# Fitting a helical minibinder to an SRPBCC domain protein

The binder covers a surface of a bacterial SRPBCC domain-containing protein where strands and loops, carrying both polar and nonpolar side chains, lie beside a leucine-rich helix. All structures here are computed, and every outcome is a prediction from a modeled interface rather than a measurement.

Target sequence: MLEVYTEITIDAPLHRVWDNLINFSQYPQWNPFLINAKGEIKVGSQLQITAQPPGFKRMTMNPTIVKVENCQELRWKGKVIAPGILDGEHIFKLEEVAPHRTKLIQQEFYSGLLVLLMAKKLKTNSQKGFELMNQSLKKLSET

Starting binder, 65 residues: PRKRARNRITLRLVAFLYRKAVRRLARARRRGDSPPRIEQIENLIENFKIIRTMLLDFRDDLPDD

Computed backbone of the complex, before any changes:
Amino acid sequence: MLEVYTEITIDAPLHRVWDNLINFSQYPQWNPFLINAKGEIKVGSQLQITAQPPGFKRMTMNPTIVKVENCQELRWKGKVIAPGILDGEHIFKLEEVAPHRTKLIQQEFYSGLLVLLMAKKLKTNSQKGFELMNQSLKKLSET
Amino acid sequence: PRKRARNRITLRLVAFLYRKAVRRLARARRRGDSPPRIEQIENLIENFKIIRTMLLDFRDDLPDD
């Protein structure tokens, strides 16, 4: 199992960062990594997520939300491509560092045949994609 | 050599799954499955094409045996 971990500090209140994160309809306007997202923010809901990590063509996936904790955590899980080829669990966590300062953690756990073959490239490119998203969410939330 | 063998196995599996998905799409269309269901199968097929290209590019960068 491959872990990809990023974090960033955002000079904005928890609720502002959270509201931007869960506003899927605006993702095409600001999110350079998850260029489209559709679905209900509810455990058990199947989403439609279109991702475009650096170095890869855009791919559309249908993960299931497995955790929603208001202003704390959003998590979804499912096959990235096909079962056994590449499966993923995507995690967003928010922590209040100060009243106007929020820590965002964005993580993924990968498994499947593609991990055995291309783990370093998957990790490097996913980390770049997460960091691009993190910076854009920071910019959005601080304005 | 292990990466080359894994690449070959993965390419064969992806080719098989691609053909299976194409047949699944044809059956889904004949049954009149919902538009969202059809779109999911179409996206899966497109993802297999993308992965096949990635695997071919990665193979071309591997040393010859």

Each step is compared with the template, the best design so far. Residues belong to the binder unless marked as the target's.

## Helix 2 across the strands and loops

Step 1 puts methionine in place of both Leu17 and Asn47, and phenylalanine in place of Ile50, for a predicted loss. In the template, Leu17 touches target Ile85, Ile50 lies against target Lys57 and Met59, and Asn47 hydrogen-bonds to the backbone of target Thr60. Methionine lacks the amide suited to that bond, which may matter, but the variant cannot be placed reliably.

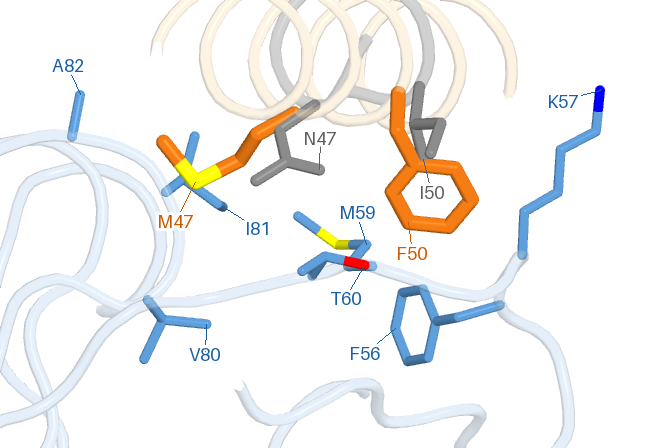
Phenylalanine in place of Ile50 and methionine in place of Asn47, overlaid on the template's pose near target Lys57, Met59 and Thr60, with old side chains gray, new ones orange and target residues blue. Dashes in these pictures mark polar contacts in a single prediction; the text counts only contacts that most of the models share.

Step 2 tries tyrosine in place of Lys3, threonine in place of Glu39 and phenylalanine in place of Ile51, and predicted binding is essentially unchanged. The phenylalanine keeps isoleucine's contacts with target Met59 and Ile81 and reaches others, including target Leu86, Leu114 and Leu122. Meanwhile the binder shifts, Glu39's hydrogen bond to target Gln48 disappears, and Tyr3 finds no lasting partner. Gains and losses may cancel, and the template stays.

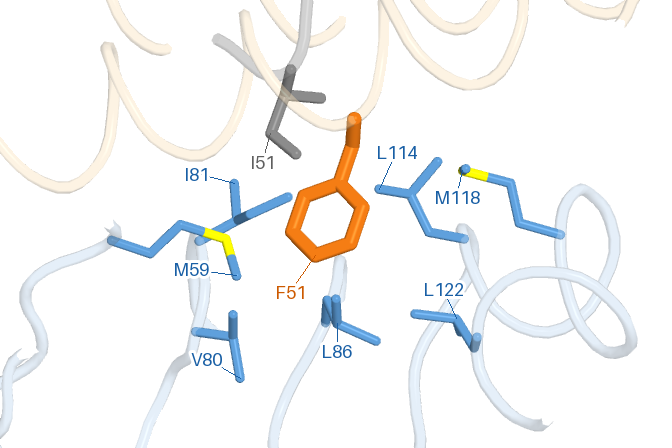
Phenylalanine in place of Ile51, among target Met59, Ile81, Leu86 and Leu114.

With phenylalanine in place of Asn7, leucine in place of Asn47 and valine in place of Ile51, step 3 is predicted to bind more weakly. Asn7 had rested against target Leu117, and the new contacts are uncertain. Crowding there, losing the amide at 47 or shortening the nonpolar side chain at 51 could each contribute.

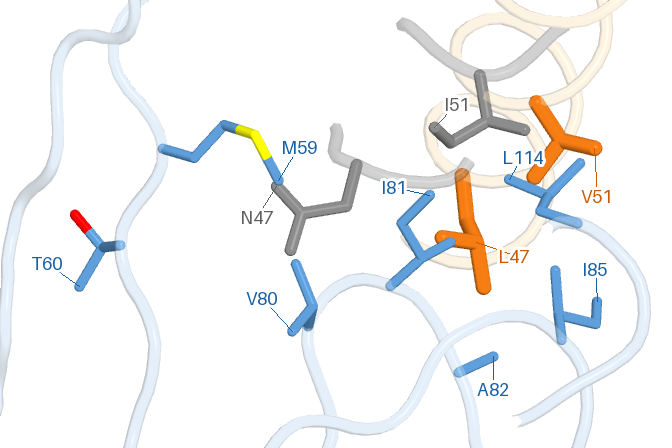
Leucine in place of Asn47 and valine in place of Ile51, near target Met59, Thr60 and Ile81.

Step 4 combines asparagine in place of Leu13, threonine in place of Gln40 and arginine in place of Asn43, and is expected to hurt. In the template, Leu13 meets target Ile85, Gln40 hydrogen-bonds to target Gln46, and Asn43 sits against target Thr60. Both helices are altered, and without a trustworthy model of the complex the cause stays open.

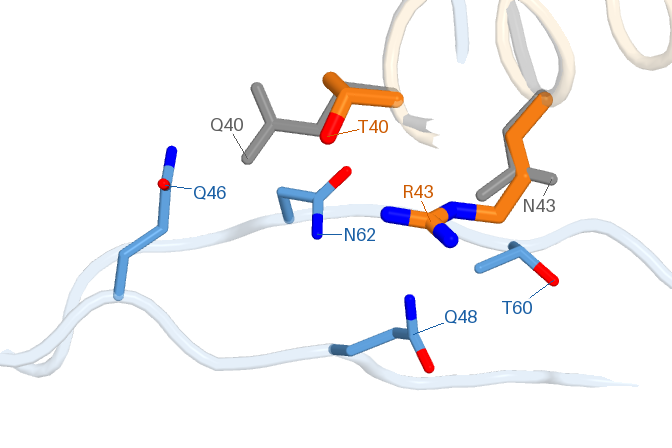
Threonine in place of Gln40 and arginine in place of Asn43, overlaid on the template's pose beside target Gln46, Gln48, Thr60 and Asn62.

## Helix 1 beside the target's leucines

Step 5 has tryptophan in place of Thr10 and phenylalanine in place of Glu39, and predicted binding is reduced. Thr10 only grazes target Leu113, but that need not mean there is room for a double ring. Phenylalanine also cannot reproduce the hydrogen bond to target Gln48. Both explanations are tentative, since the variant's placement is unresolved.

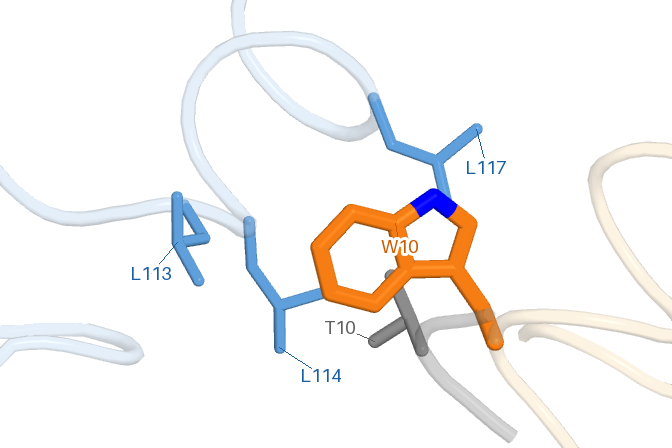
Tryptophan in place of Thr10, beside target Leu113, Leu114 and Leu117.

Valine in place of Asn7, alone in step 6, gives a predicted gain. Either residue touches target Leu117, but valine offers it a nonpolar surface, plausibly a better match. Arg6 and Thr10 also settle against that leucine and Leu44 reaches target Ile81, while Phe48 leaves target Ala82. Val7 enters the template.

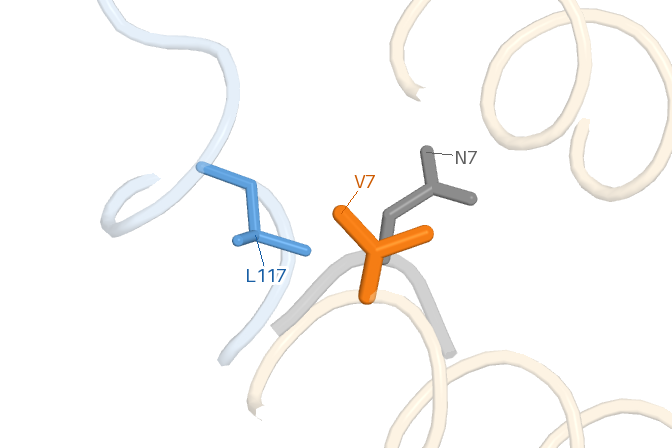
Valine in place of Asn7, next to target Leu117.

## Around target Ile81 and Ile85

Step 7 puts glycine in place of Asn47, arginine in place of Phe48 and methionine in place of Phe58, for a large predicted loss. No dependable pose emerges, so the old contacts are the only guide. Glycine removes an amide that by now bonds to the backbone of target Thr60 and Val80, and it tends to destabilize helices. Arginine brings charge toward target Ile81, and position 58 loses the ring that lay against target Leu117 and Met118.

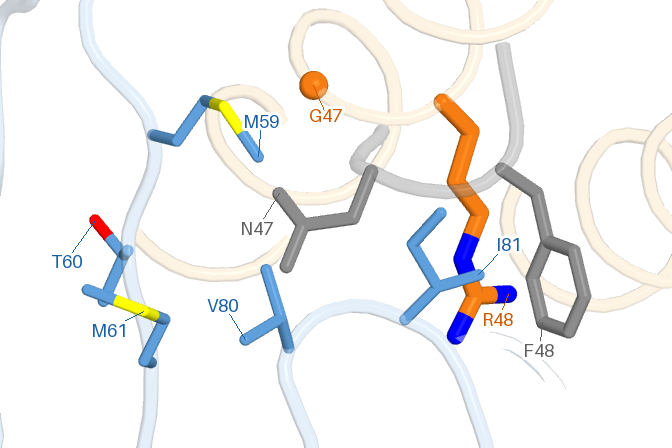
Glycine in place of Asn47 and arginine in place of Phe48, near target Thr60, Val80 and Ile81.

Step 8 puts histidine in place of Leu17 and serine in place of Phe48, for a large predicted gain. Where leucine touched target Ile85, histidine also covers target Ile81 and Ala82. Serine hardly reaches target Ile81, but Val14 now meets that residue and target Ile85, while Thr10 and Leu13 lose some packing. Removing the bulky phenylalanine may let helix 1 fit the loop more closely, although neither mutation is tested alone. Both carry forward.

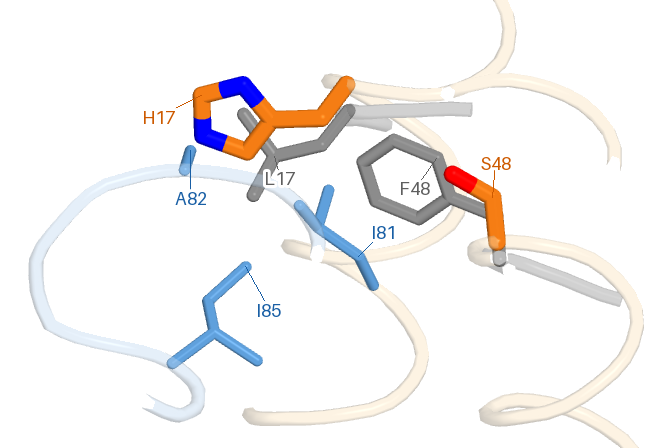
Histidine in place of Leu17 and serine in place of Phe48, around target Ile81, Ala82 and Ile85.

Isoleucine in place of Val14, glutamine in place of Thr53 and glycine in place of Phe58 are together expected to hurt in step 9. The binder shifts, position 14 loses target Ile81 and Ile85, and position 58 loses target Leu117 and Met118. Position 53 makes no stable contact either way, so the lost nonpolar packing is the likelier cause.

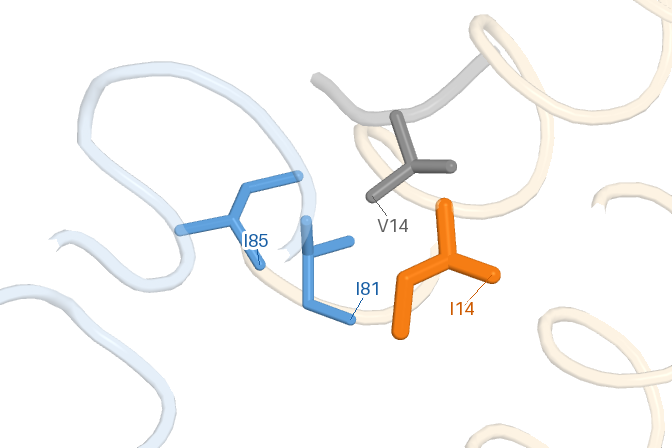
Isoleucine in place of Val14, with target Ile81 and Ile85.

Step 10, alanine in place of Leu13, leaves predicted binding about level. Both side chains merely brush target Ile85 and Leu113, suggesting that position 13 contributes little in this template. Val14 also slips off target Ile85 at no evident cost. The template keeps leucine.

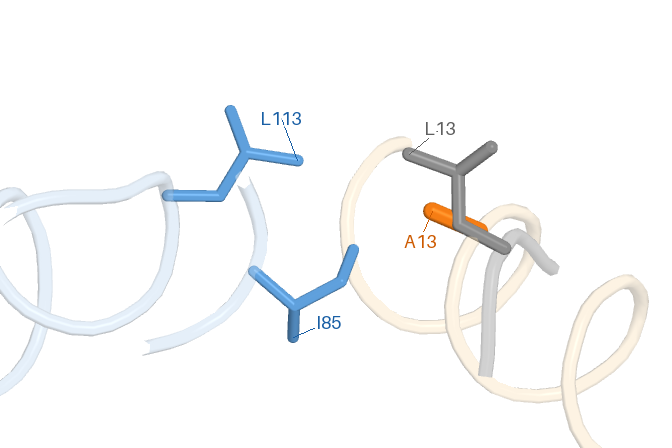
Alanine in place of Leu13, near target Ile85 and Leu113.

With glutamate in place of Ile51, step 11 is predicted to bind much more weakly. Glutamate touches the same target residues, Val80, Ile81 and Leu114, so the trouble is probably chemical. A carboxylate among these nonpolar side chains gives up water with no opposite charge to compensate. His17 also loses its contact with target Ile81.

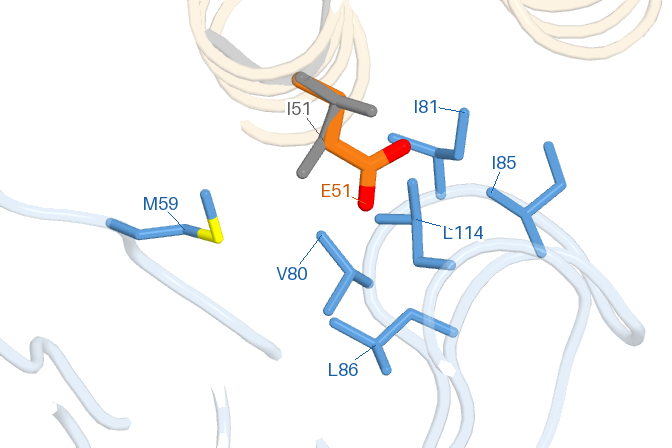
Glutamate in place of Ile51, among target Val80, Ile81 and Leu114.

## Target Leu117 and the strand backbone

Step 12 brings isoleucine in place of Arg6, asparagine in place of Val7 and leucine in place of Phe58, and predicted binding is improved. Ile6 adds target Leu116 to arginine's contact with target Leu117, Asn7 stays on the latter, and Thr10 gains target Leu113. Leu58 keeps target Leu117 but gives up target Met118. A nonpolar residue at 6 plausibly suits these leucines and may outweigh the reversal at 7, though its effect is not isolated. All three mutations join the template.

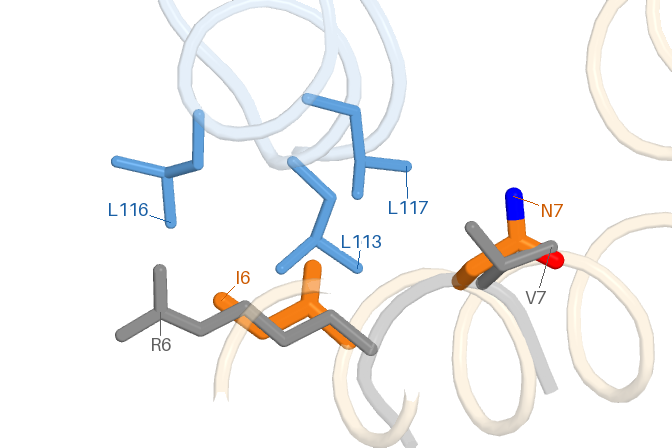
Isoleucine in place of Arg6 and asparagine in place of Val7, beside target Leu113, Leu116 and Leu117.

Step 13 brings leucine in place of Ile6, valine in place of Asn7 and tyrosine in place of Asn47, and predicted binding is sharply reduced. Positions 6 and 7 keep their partners. Tyrosine bonds to the backbone of target Thr60 and Met61, dropping asparagine's bond to target Val80, while Ile50 comes away from target Lys57 and Met59. The large ring is the likeliest cause, since its added contacts seem to come at a neighbor's expense.

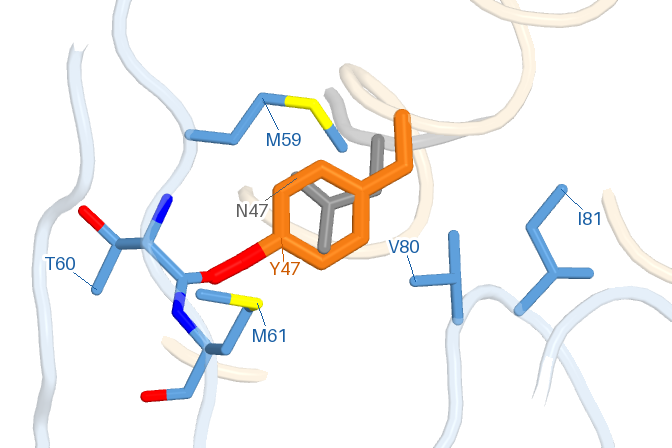
Tyrosine in place of Asn47, with target Met59, Thr60, Met61 and Val80.

## The margins of the interface

Alanine in place of Thr10 gives a predicted loss in step 14. Both residues touch target Leu113, so the contacts do not explain the result. Threonine may simply fill the space better.

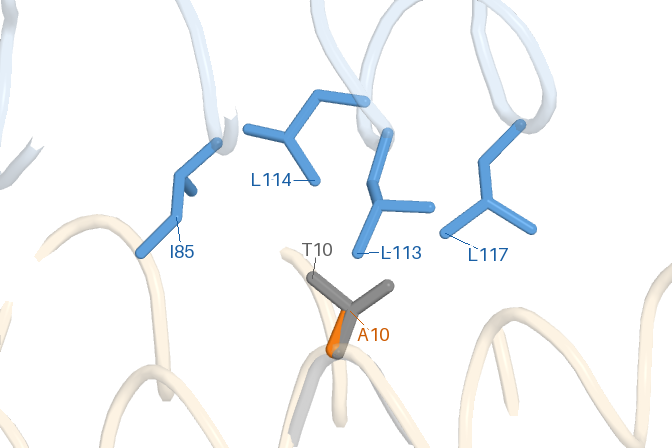
Alanine in place of Thr10, near target Leu113, Leu114 and Leu117.

In step 15, alanine in place of Pro36 is expected to make little difference. Neither residue holds a contact with the target, which fits that result, and proline stays.

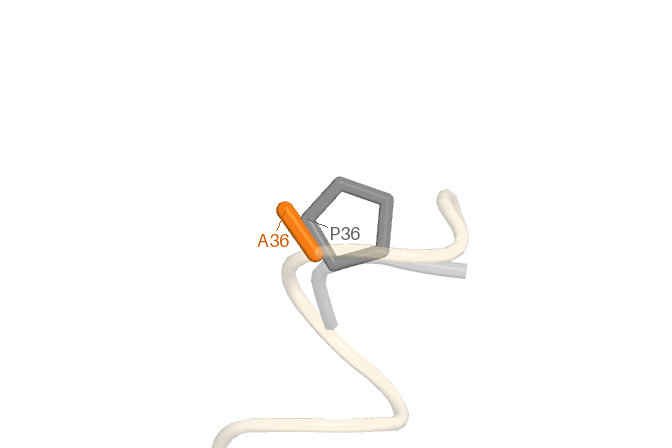
Alanine in place of Pro36, with no target residue close enough to draw.

Step 16 pairs tryptophan in place of His17 with tyrosine in place of Met54, and predicted binding holds about steady. The larger ring at 17 meets the same target residues, Ile81 and Ala82. Tyr54 trades target Met118 for packing against target Phe56 and a hydrogen bond to the backbone of target Lys57. This may be an even exchange, and neither mutation is kept.

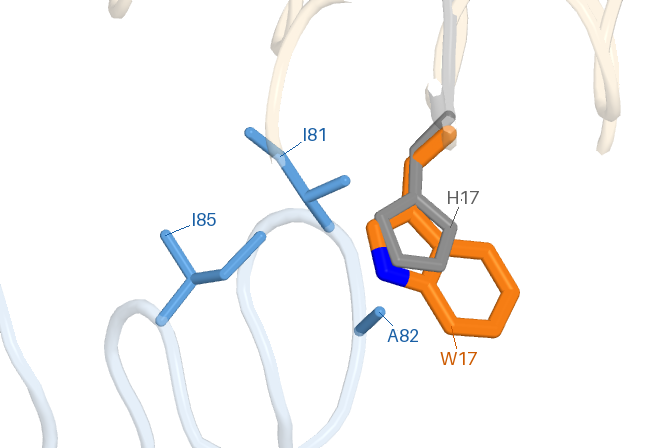
Tryptophan in place of His17, beside target Ile81, Ala82 and Ile85.

## The whole interface

The best design is the template from step 12, which differs from the start by Ile6, His17, Ser48 and Leu58. Its interface is modeled with confidence, and it is predicted to bind far more tightly than the starting binder.

Final sequence: PRKRAINRITLRLVAFHYRKAVRRLARARRRGDSPPRIEQIENLIENSKIIRTMLLDLRDDLPDD

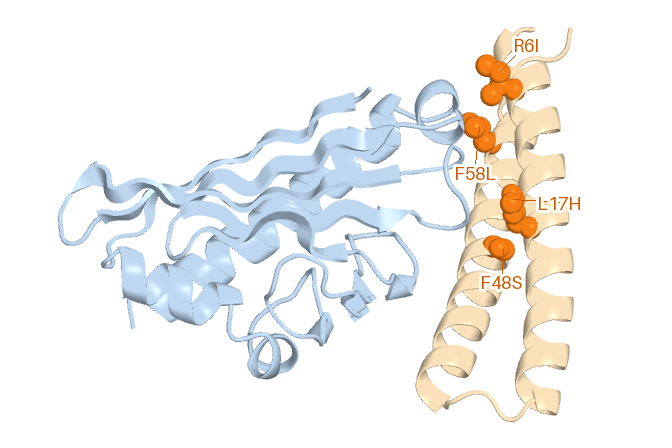
The final complex, with the target pale blue, the binder pale orange and side chains that differ from the start as orange spheres.

On helix 1, the predictions favor nonpolar contact with target Leu116 and Leu117, supplied here by Ile6. Valine at 7 is favored when tested alone, although the best design has asparagine. Threonine is preferred to alanine at 10, and Val14 and His17 cover the target's Ile81 loop in combination with a small residue at 48.

On helix 2, they favor a hydrophobic side chain at 51 and asparagine at 47, where it links the backbone of target Thr60 and Val80. Every variant replacing Asn47 shows a predicted loss, though always alongside other mutations. Ile50, Met54, Leu55 and Leu58 extend the nonpolar face, and Glu39 hydrogen-bonds to target Gln48. The predictions argue most clearly against negative charge at 51 and, less certainly, against glycine at contact positions or a bulky ring at 47.